# Reading a nanobody interface on a beta/gamma crystallin, one mutation at a time

Our target was a beta/gamma crystallin from Pseudonocardiaceae, and the sequence may be one domain of the protein. The binder was a nanobody of 116 residues.

Target sequence: MRKFVTAGVTAALATAGLLAGTGSASAINRVTCNEFGYTWLISPATTCWANRGSIAVTLYDVNQIQSGNNTGQVASPSGYVNFPSKFATYSFSSRRVDAITIY

Starting nanobody: EVKLVESGGGLVQPGGSLRLSCAASGSIVGALRIGWYRQTPGKQRDLVADIPSKDYLNYGDSVKGRFTISRDNTKNTVYLQMNSLKPEDTAVYYCYGWDPYNNEYWGQGTQVTVSS

This is the structural model for those sequences.
Amino acid sequence: MRKFVTAGVTAALATAGLLAGTGSASAINRVTCNEFGYTWLISPATTCWANRGSIAVTLYDVNQIQSGNNTGQVASPSGYVNFPSKFATYSFSSRRVDAITIY
Amino acid sequence: EVKLVESGGGLVQPGGSLRLSCAASGSIVGALRIGWYRQTPGKQRDLVADIPSKDYLNYGDSVKGRFTISRDNTKNTVYLQMNSLKPEDTAVYYCYGWDPYNNEYWGQGTQVTVSS
């Protein structure tokens, strides 16, 4: 398994050659949605994320980010959404998220 | 449903101390941003302190150095330790919660009176 990271959803996550691999320093993981300080991706099936790194995902109908104690970016086919401030709300039109980066 | 219940208010002399408690019921204490506001008659509610996570604490300017907010997730309770109380701290103190879906929750308030 290979893992690699580039800024945001860039060509690194949109191409067949950009898969998660071994040896990455990425610590990002899905966590139980039980702390306000996690990064929340709000959708009908809300997910929560913690720790620095990038991860490829397939999350449908995301329309809000609660950044929590993190900053970062999500990537979708329609573009990127940045969450540059901690403990802030970012609302947008519903979209599929293909990658999450926590800085 | 989330419910917030305050306790610990009362009458105290200037320079004294009180500890307020906010007991949260529900399964999501860690998922709530919890804090304290206070209000004097005829004025807007002012932020006293909040604790979005154990590593991130906010205080209003007038209480910095005198008040300490803390959180005990095993008891689903947030505390406000109020030291060096002044007459201008006299107010109704409200526990306030905010969840990641932008829902607001308020307690019924507890009176703190600082008077000599």

Residues are numbered sequentially along each chain, not by an antibody scheme. Structures and outcomes alike were computed, not measured: the binding effects described here are plausible, but they are predictions only.

In its modelled pose, the starting design used all three CDR loops. In CDR1, the binder's G30 paired backbone to backbone with the target's F36, R33 lay against that same F36, and A31 sat against N34 and W40. In CDR2, the binder's P52 and Y56 both leaned on the target's F87. CDR3 supplied the rest. P100 rested on F36 and W40 and made a hydrogen bond to Q66 through its own backbone, Y101 covered W40 and I42 and hydrogen-bonded to T46, and N102 hydrogen-bonded to Q64 and Q66.

So the target offered a mixed surface: aromatic patches at F36, W40 and F87, with polar residues such as N34, Q64, Q66 and T46 among them. Each round placed one or more mutations on the best design so far, which I'll call the current lead.

## Round 1: S53K

The first mutation was S53K, in CDR2 of the starting design. The variant was far inferior by the score, so the starting design stayed the current lead. S53 had made only slight contact with the target's F87. With K53, the model no longer settled on a reliable placement, so there were no new contacts to read. A likely reason is that a long, charged lysine suited the space beside an aromatic ring poorly.

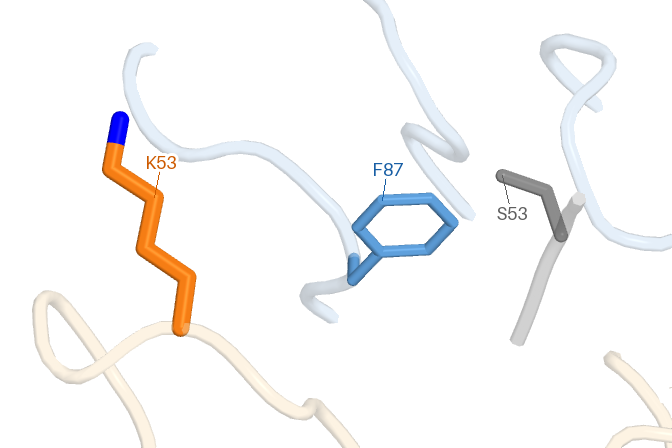
Close-up of S53K, with the variant laid onto the earlier design's pose: old side chain gray, new one orange, and the target's F87 blue. Throughout, dashed lines are the polar contacts of just the one model drawn; the text follows the consensus of the predictions, so the two can differ.

## Round 2: P100V

Next came P100V, in the middle of CDR3. It was superior by the score and became the current lead. V100 kept its neighbors F36 and W40 on the target, kept the backbone hydrogen bond to Q66, and added side-chain contact with Q66. Elsewhere, the binder's I28 now met N34 and its R71 formed a salt bridge with E35, while A31 lost N34 and W40, and Y101 lost W40. Valine is nonpolar, as proline is, which probably helped it stay compatible with the two aromatic residues.

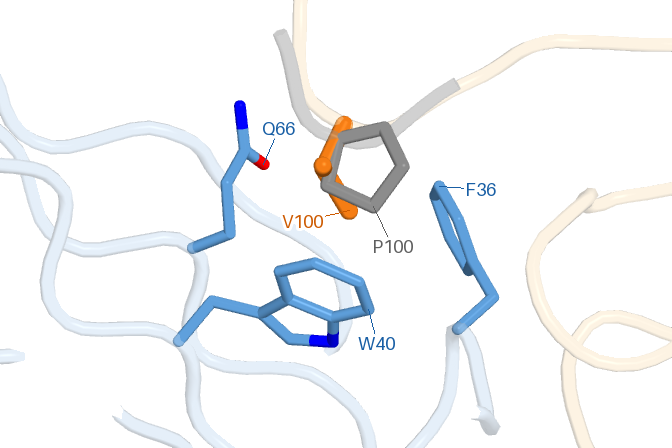
Close-up of P100V, with the target's F36, W40 and Q66.

## Round 3: L32M, S53A, W98K

This round combined L32M in CDR1, S53A in CDR2 and W98K in CDR3. Together they were superior by the score, and all three were carried forward in the new current lead. M32 touched the target's F36 as lightly as L32 had, and A53 stayed against F87 as S53 had. K98 gave up most of the contact W98 had made with F36. The contacts therefore don't explain the gain, and since the three mutations arrived together, none can be given the credit.

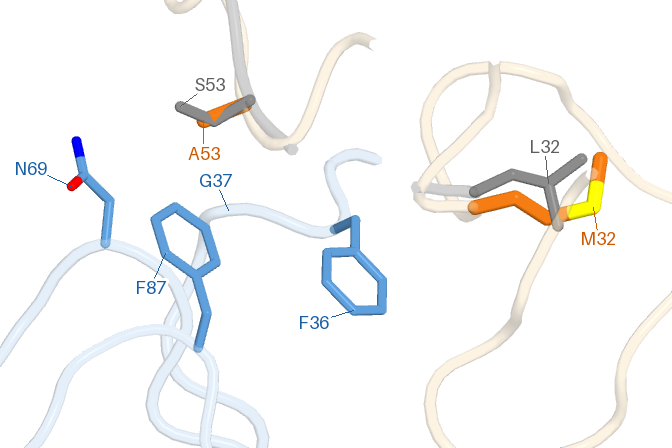
Close-up of S53A and L32M, with the target's F36, G37, N69 and F87.

## Round 4: I28D, R33P, L57P

Three mutations again: I28D and R33P in CDR1, and L57P in CDR2. The trio was far inferior by the score, and the current lead was unchanged. Before, the binder's I28 had rested on the target's N34 and R33 on F36, while L57 had no lasting contact. Afterward the modelled placement was unreliable. Two new prolines may have disturbed the loops, since proline restricts the backbone, but the round can't say which mutation did the damage.

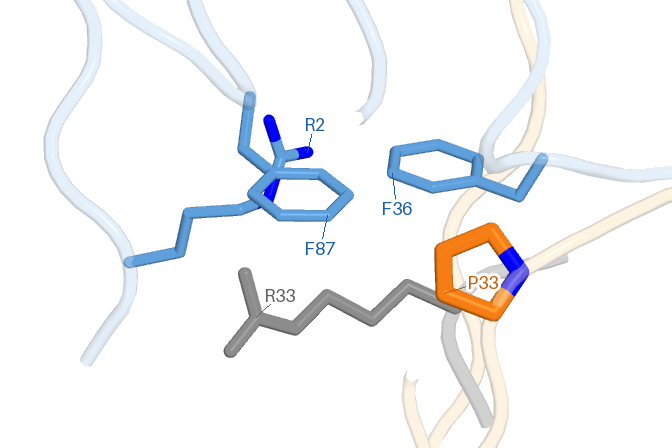
Close-up of R33P, with the variant laid onto the earlier design's pose and the target's R2, F36 and F87 shown.

## Round 5: D99I

D99I changed the CDR3 residue just before V100. It proved far inferior by the score, and the current lead held. D99 had only brushed the target's F36, yet with I99 the model lost its confidence in the pose. Such a small contact doesn't account for so large an effect. Perhaps D99 matters more to the loop than to the target, though nothing in the contacts proves it.

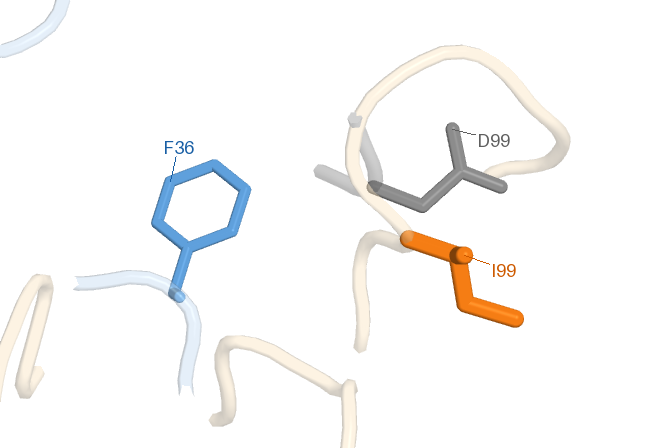
Close-up of D99I, with the target's F36.

## Round 6: R33L

Here the mutation was R33L, in CDR1. By the score it was superior, and L33 joined the current lead. Both side chains lay against the target's F36, so the main contact survived the exchange. The binder's Y56 also picked up N69 while keeping F87. Leucine is nonpolar and R33 had shown no charged partner on the target, so dropping the charge beside F36 was probably favorable.

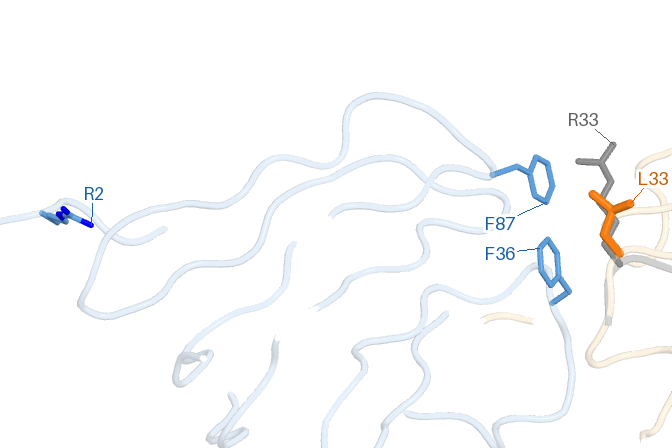
Close-up of R33L, with the target's R2, F36 and F87.

## Round 7: Y56H, D99V, V100S

This round joined Y56H in CDR2 to D99V and V100S in CDR3. The combination was far inferior by the score, so the current lead stayed put. Y56 had covered the target's N69 and F87. V100 had covered F36, W40 and Q66 and held its backbone hydrogen bond to Q66. None of this could be read with confidence in the variant. Serine is smaller and more polar than valine, a plausible handicap beside F36 and W40, but the three effects can't be separated.

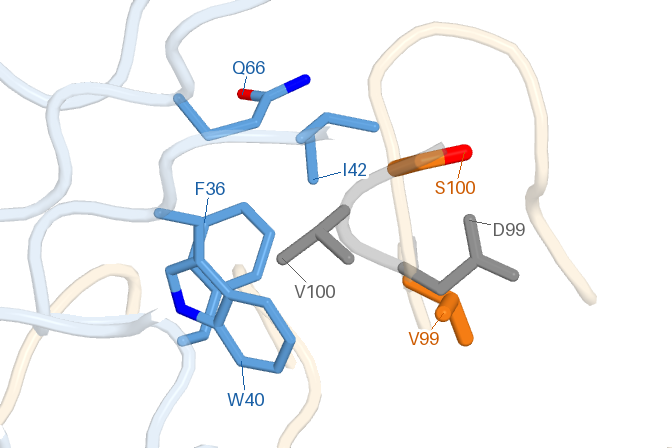
Close-up of V100S and D99V, with the variant laid onto the earlier design's pose and the target's F36, W40, I42 and Q66 shown.

## Round 8: D99E

Position 99 returned alone, as D99E. It was inferior by the score, though not drastically, and D99 remained in the current lead. E99 grazed the target's F36 just as D99 had. Around it, the binder's A31 gained N34, but Y56 lost N69 and N102 lost its hydrogen bond to T89. Glutamate keeps the negative charge and adds length, so charge alone was evidently not enough; the extra size may have been the trouble.

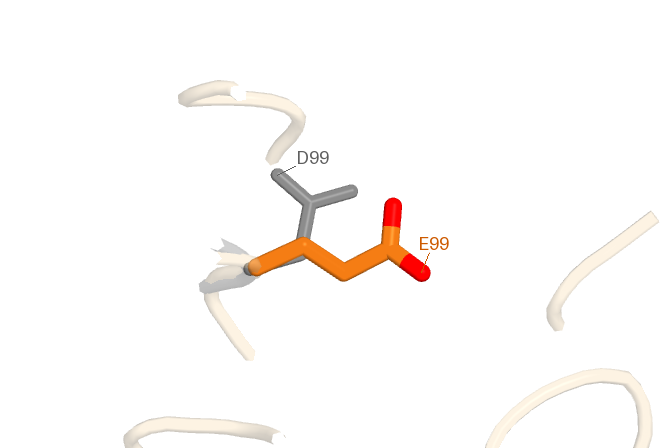
Close-up of D99E, with the old binder laid onto the new pose; no target residue is close enough to be drawn.

## Round 9: G30H

G30H put a side chain on a CDR1 glycine. The result was inferior by the score, and the current lead was kept. G30 had paired backbone to backbone with the target's F36; H30 lost that pairing and lay against N34 instead. The binder's A31 gained N34, E35 and W40, while I28 lost N34 and R71 lost its salt bridge with E35. Histidine is far bulkier than glycine, which probably forced this rearrangement, and the new contacts did not make up for the old ones.

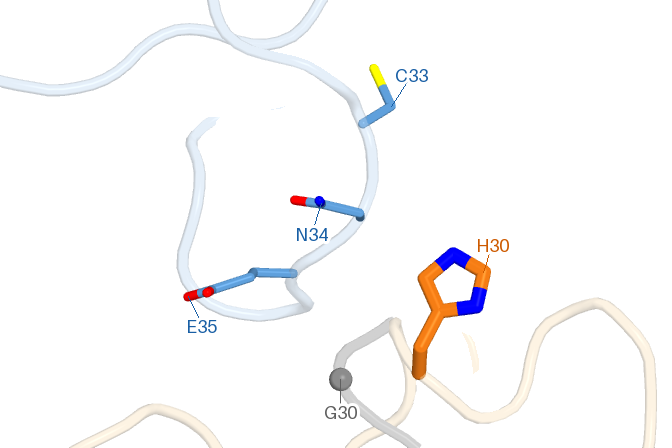
Close-up of G30H, with the target's C33, N34 and E35.

## Round 10: D99P

D99P was next, in CDR3 once more. It was far inferior by the score, leaving the current lead as it was. P99 had no lasting contact with the target, not even the light touch D99 had made on F36. The binder's A31 gained N34, but Y56 lost N69 and N102 lost its hydrogen bond to T89. Those same three shifts accompanied D99E, whose penalty was smaller, so they can't be the whole story. Proline's stiffer backbone may have added to the cost.

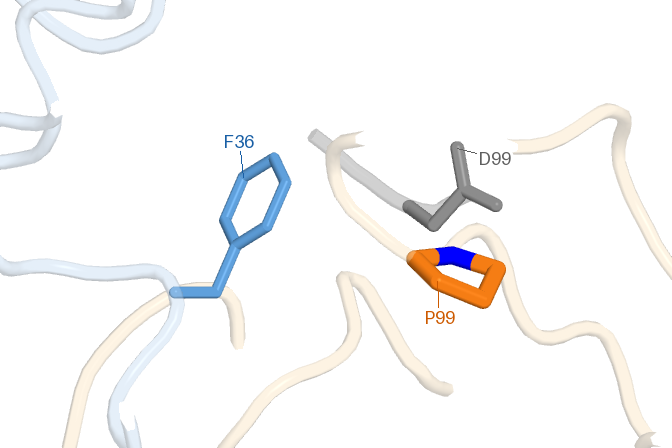
Close-up of D99P, with the target's F36.

## Round 11: M32R

M32R replaced the CDR1 methionine that had come in with round 3. It was far inferior by the score and was not carried forward. M32 had touched the target's F36 only lightly, and with R32 no dependable pose emerged. Arginine is larger than methionine and charged, so it may have fitted poorly here, but the weak original contact doesn't explain the size of the loss.

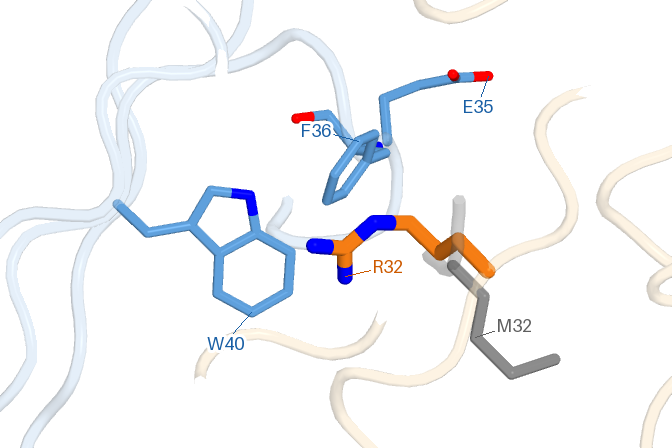
Close-up of M32R, with the target's E35, F36 and W40.

## Round 12: A31M

A31M enlarged a small CDR1 residue. The variant was far inferior by the score, and A31 stayed in the current lead. A31 had made light contact with the target's N34, E35 and F36. With M31 the placement became uncertain. Since the binder's A31 sat close to three target residues, the likeliest problem was size: a long side chain where a very small one had fitted.

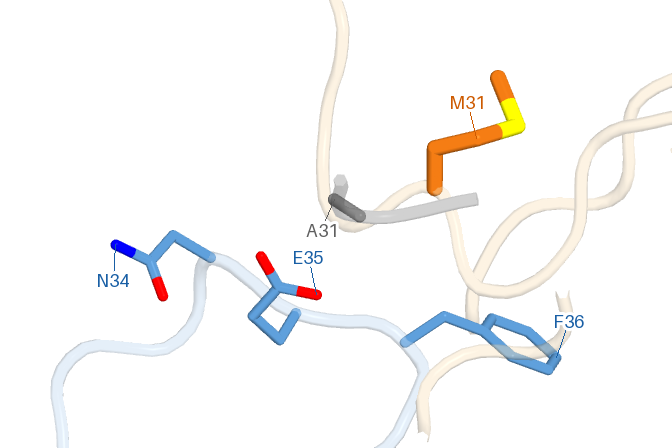
Close-up of A31M, with the variant laid onto the earlier design's pose and the target's N34, E35 and F36 shown.

## Round 13: Y56N, D99E, V100I

This set was Y56N in CDR2 with D99E and V100I in CDR3. It was far inferior by the score, and the current lead didn't move. As in round 7, the binder's Y56 had been set against the target's N69 and F87, and V100 against F36, W40 and Q66, with its backbone hydrogen bond to Q66. None of it was dependable in the variant. Asparagine lacks tyrosine's aromatic ring, which may have weakened the contact with F87. D99E had been inferior alone, but less severely, so the other two probably added to the harm, in unknown shares.

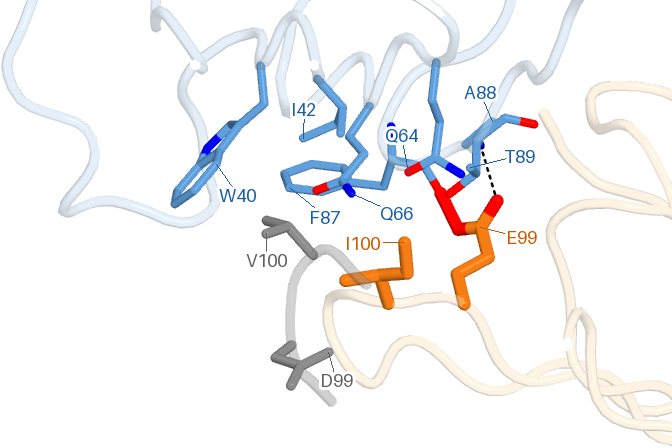
Close-up of V100I and D99E, with the target's W40, I42, Q64, Q66, F87, A88 and T89.

## Round 14: A31V, A53G, D99N

One mutation per CDR loop: A31V, A53G and D99N. Together they were inferior by the score, and the current lead was retained. V31 actually gained firmer contact with the target's N34 and W40. G53, however, gave up A53's place against F87 for slight contact with E35 and G37, and N99 touched F36 as lightly as D99 had. Glycine has no side chain to offer F87, which may have contributed, but the three were not tested apart.

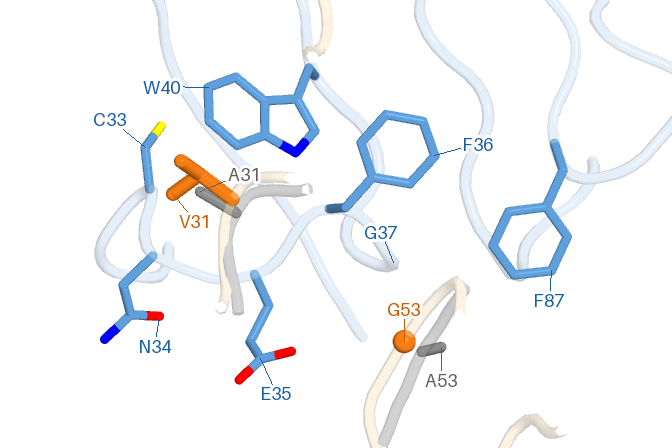
Close-up of A31V and A53G, with the target's C33, N34, E35, F36, G37, W40 and F87.

## Round 15: D99I

D99I came back, this time on a lead that carried L33. Again it was far inferior by the score, and again D99 was kept. Now the pose could be read. I99 still grazed the target's F36, the binder's A31 gained N34, and Y101 gained a hydrogen bond to T46. Against that, I28 lost N34, G30 lost its backbone pairing with F36, and R71 lost its salt bridge with E35. Isoleucine's loss of charge may have played a part, though D99E showed that keeping the charge was not sufficient.

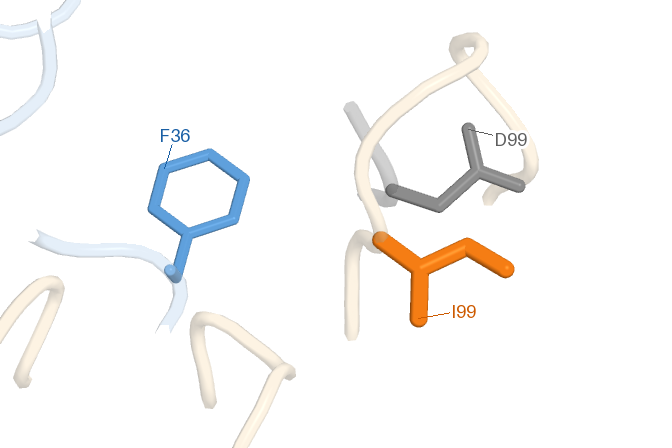
Close-up of D99I, with the target's F36.

## Round 16: A31Y, M32V, L33R

The last round changed three neighbors in CDR1: A31Y, M32V and L33R. They were far inferior by the score, and the current lead stood. A31 had lightly touched the target's N34, E35 and F36, M32 had brushed F36, and L33 had lain squarely against it. The variant gave no trustworthy pose. A bulky tyrosine at 31 and a returned charge at 33 both fit the earlier pattern of losses, but this round can't divide the blame.

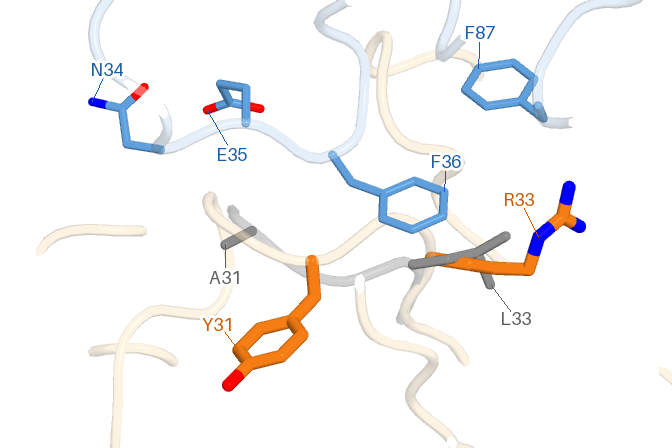
Close-up of A31Y and L33R, with the variant laid onto the earlier design's pose and the target's N34, E35, F36 and F87 shown.

## The final design

The overall best was the lead from round 6, carrying L32M, R33L, S53A, W98K and P100V. It was far superior to the starting design by the score, and its interface was modelled with confidence.

Final nanobody: EVKLVESGGGLVQPGGSLRLSCAASGSIVGAMLIGWYRQTPGKQRDLVADIPAKDYLNYGDSVKGRFTISRDNTKNTVYLQMNSLKPEDTAVYYCYGKDVYNNEYWGQGTQVTVSS

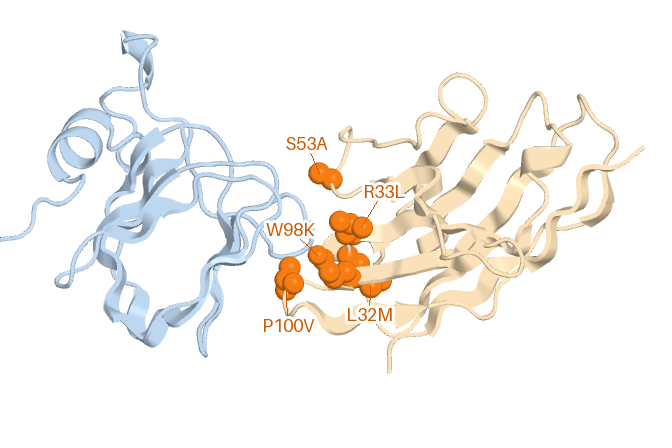
The whole final complex, with the target pale blue, the binder pale orange, and the side chains that differ from the start as orange spheres.

## What this target wants from a binder

The predictions favored a nonpolar side chain at binder position 33, against the target's F36. Leucine did better than arginine there, and the combinations that brought in proline or restored arginine both failed. At position 100 they favored valine, set against F36, W40 and Q66 while its backbone bonded to Q66. Serine and isoleucine fared badly there, but only in company.

In CDR2, P52, A53 and Y56 gathered around the target's F87. Position 53 appeared to want something small and uncharged: lysine failed alone, alanine arrived in a winning set, and glycine in a losing one. Keeping the aromatic tyrosine at 56 looks prudent, though its replacements were never isolated.

In CDR1, the predictions favored glycine at 30, which preserved the backbone pairing with F36, and alanine at 31, where every larger residue tried came with a loss. I28 against N34, and R71 bridged to the acidic E35, completed that side. At 32, methionine is the safer choice over arginine.

In CDR3, Y101 lay against I42 and N102 hydrogen-bonded to T89; neither was ever mutated, so their importance is untested. D99 is the caution to remember. It hardly met the target, yet every replacement tried, alone or in combination, came out inferior. What to avoid, then, is added bulk at 30 and 31, charge at 32, 33 and 53, and any change at 99 made simply because that residue looks idle.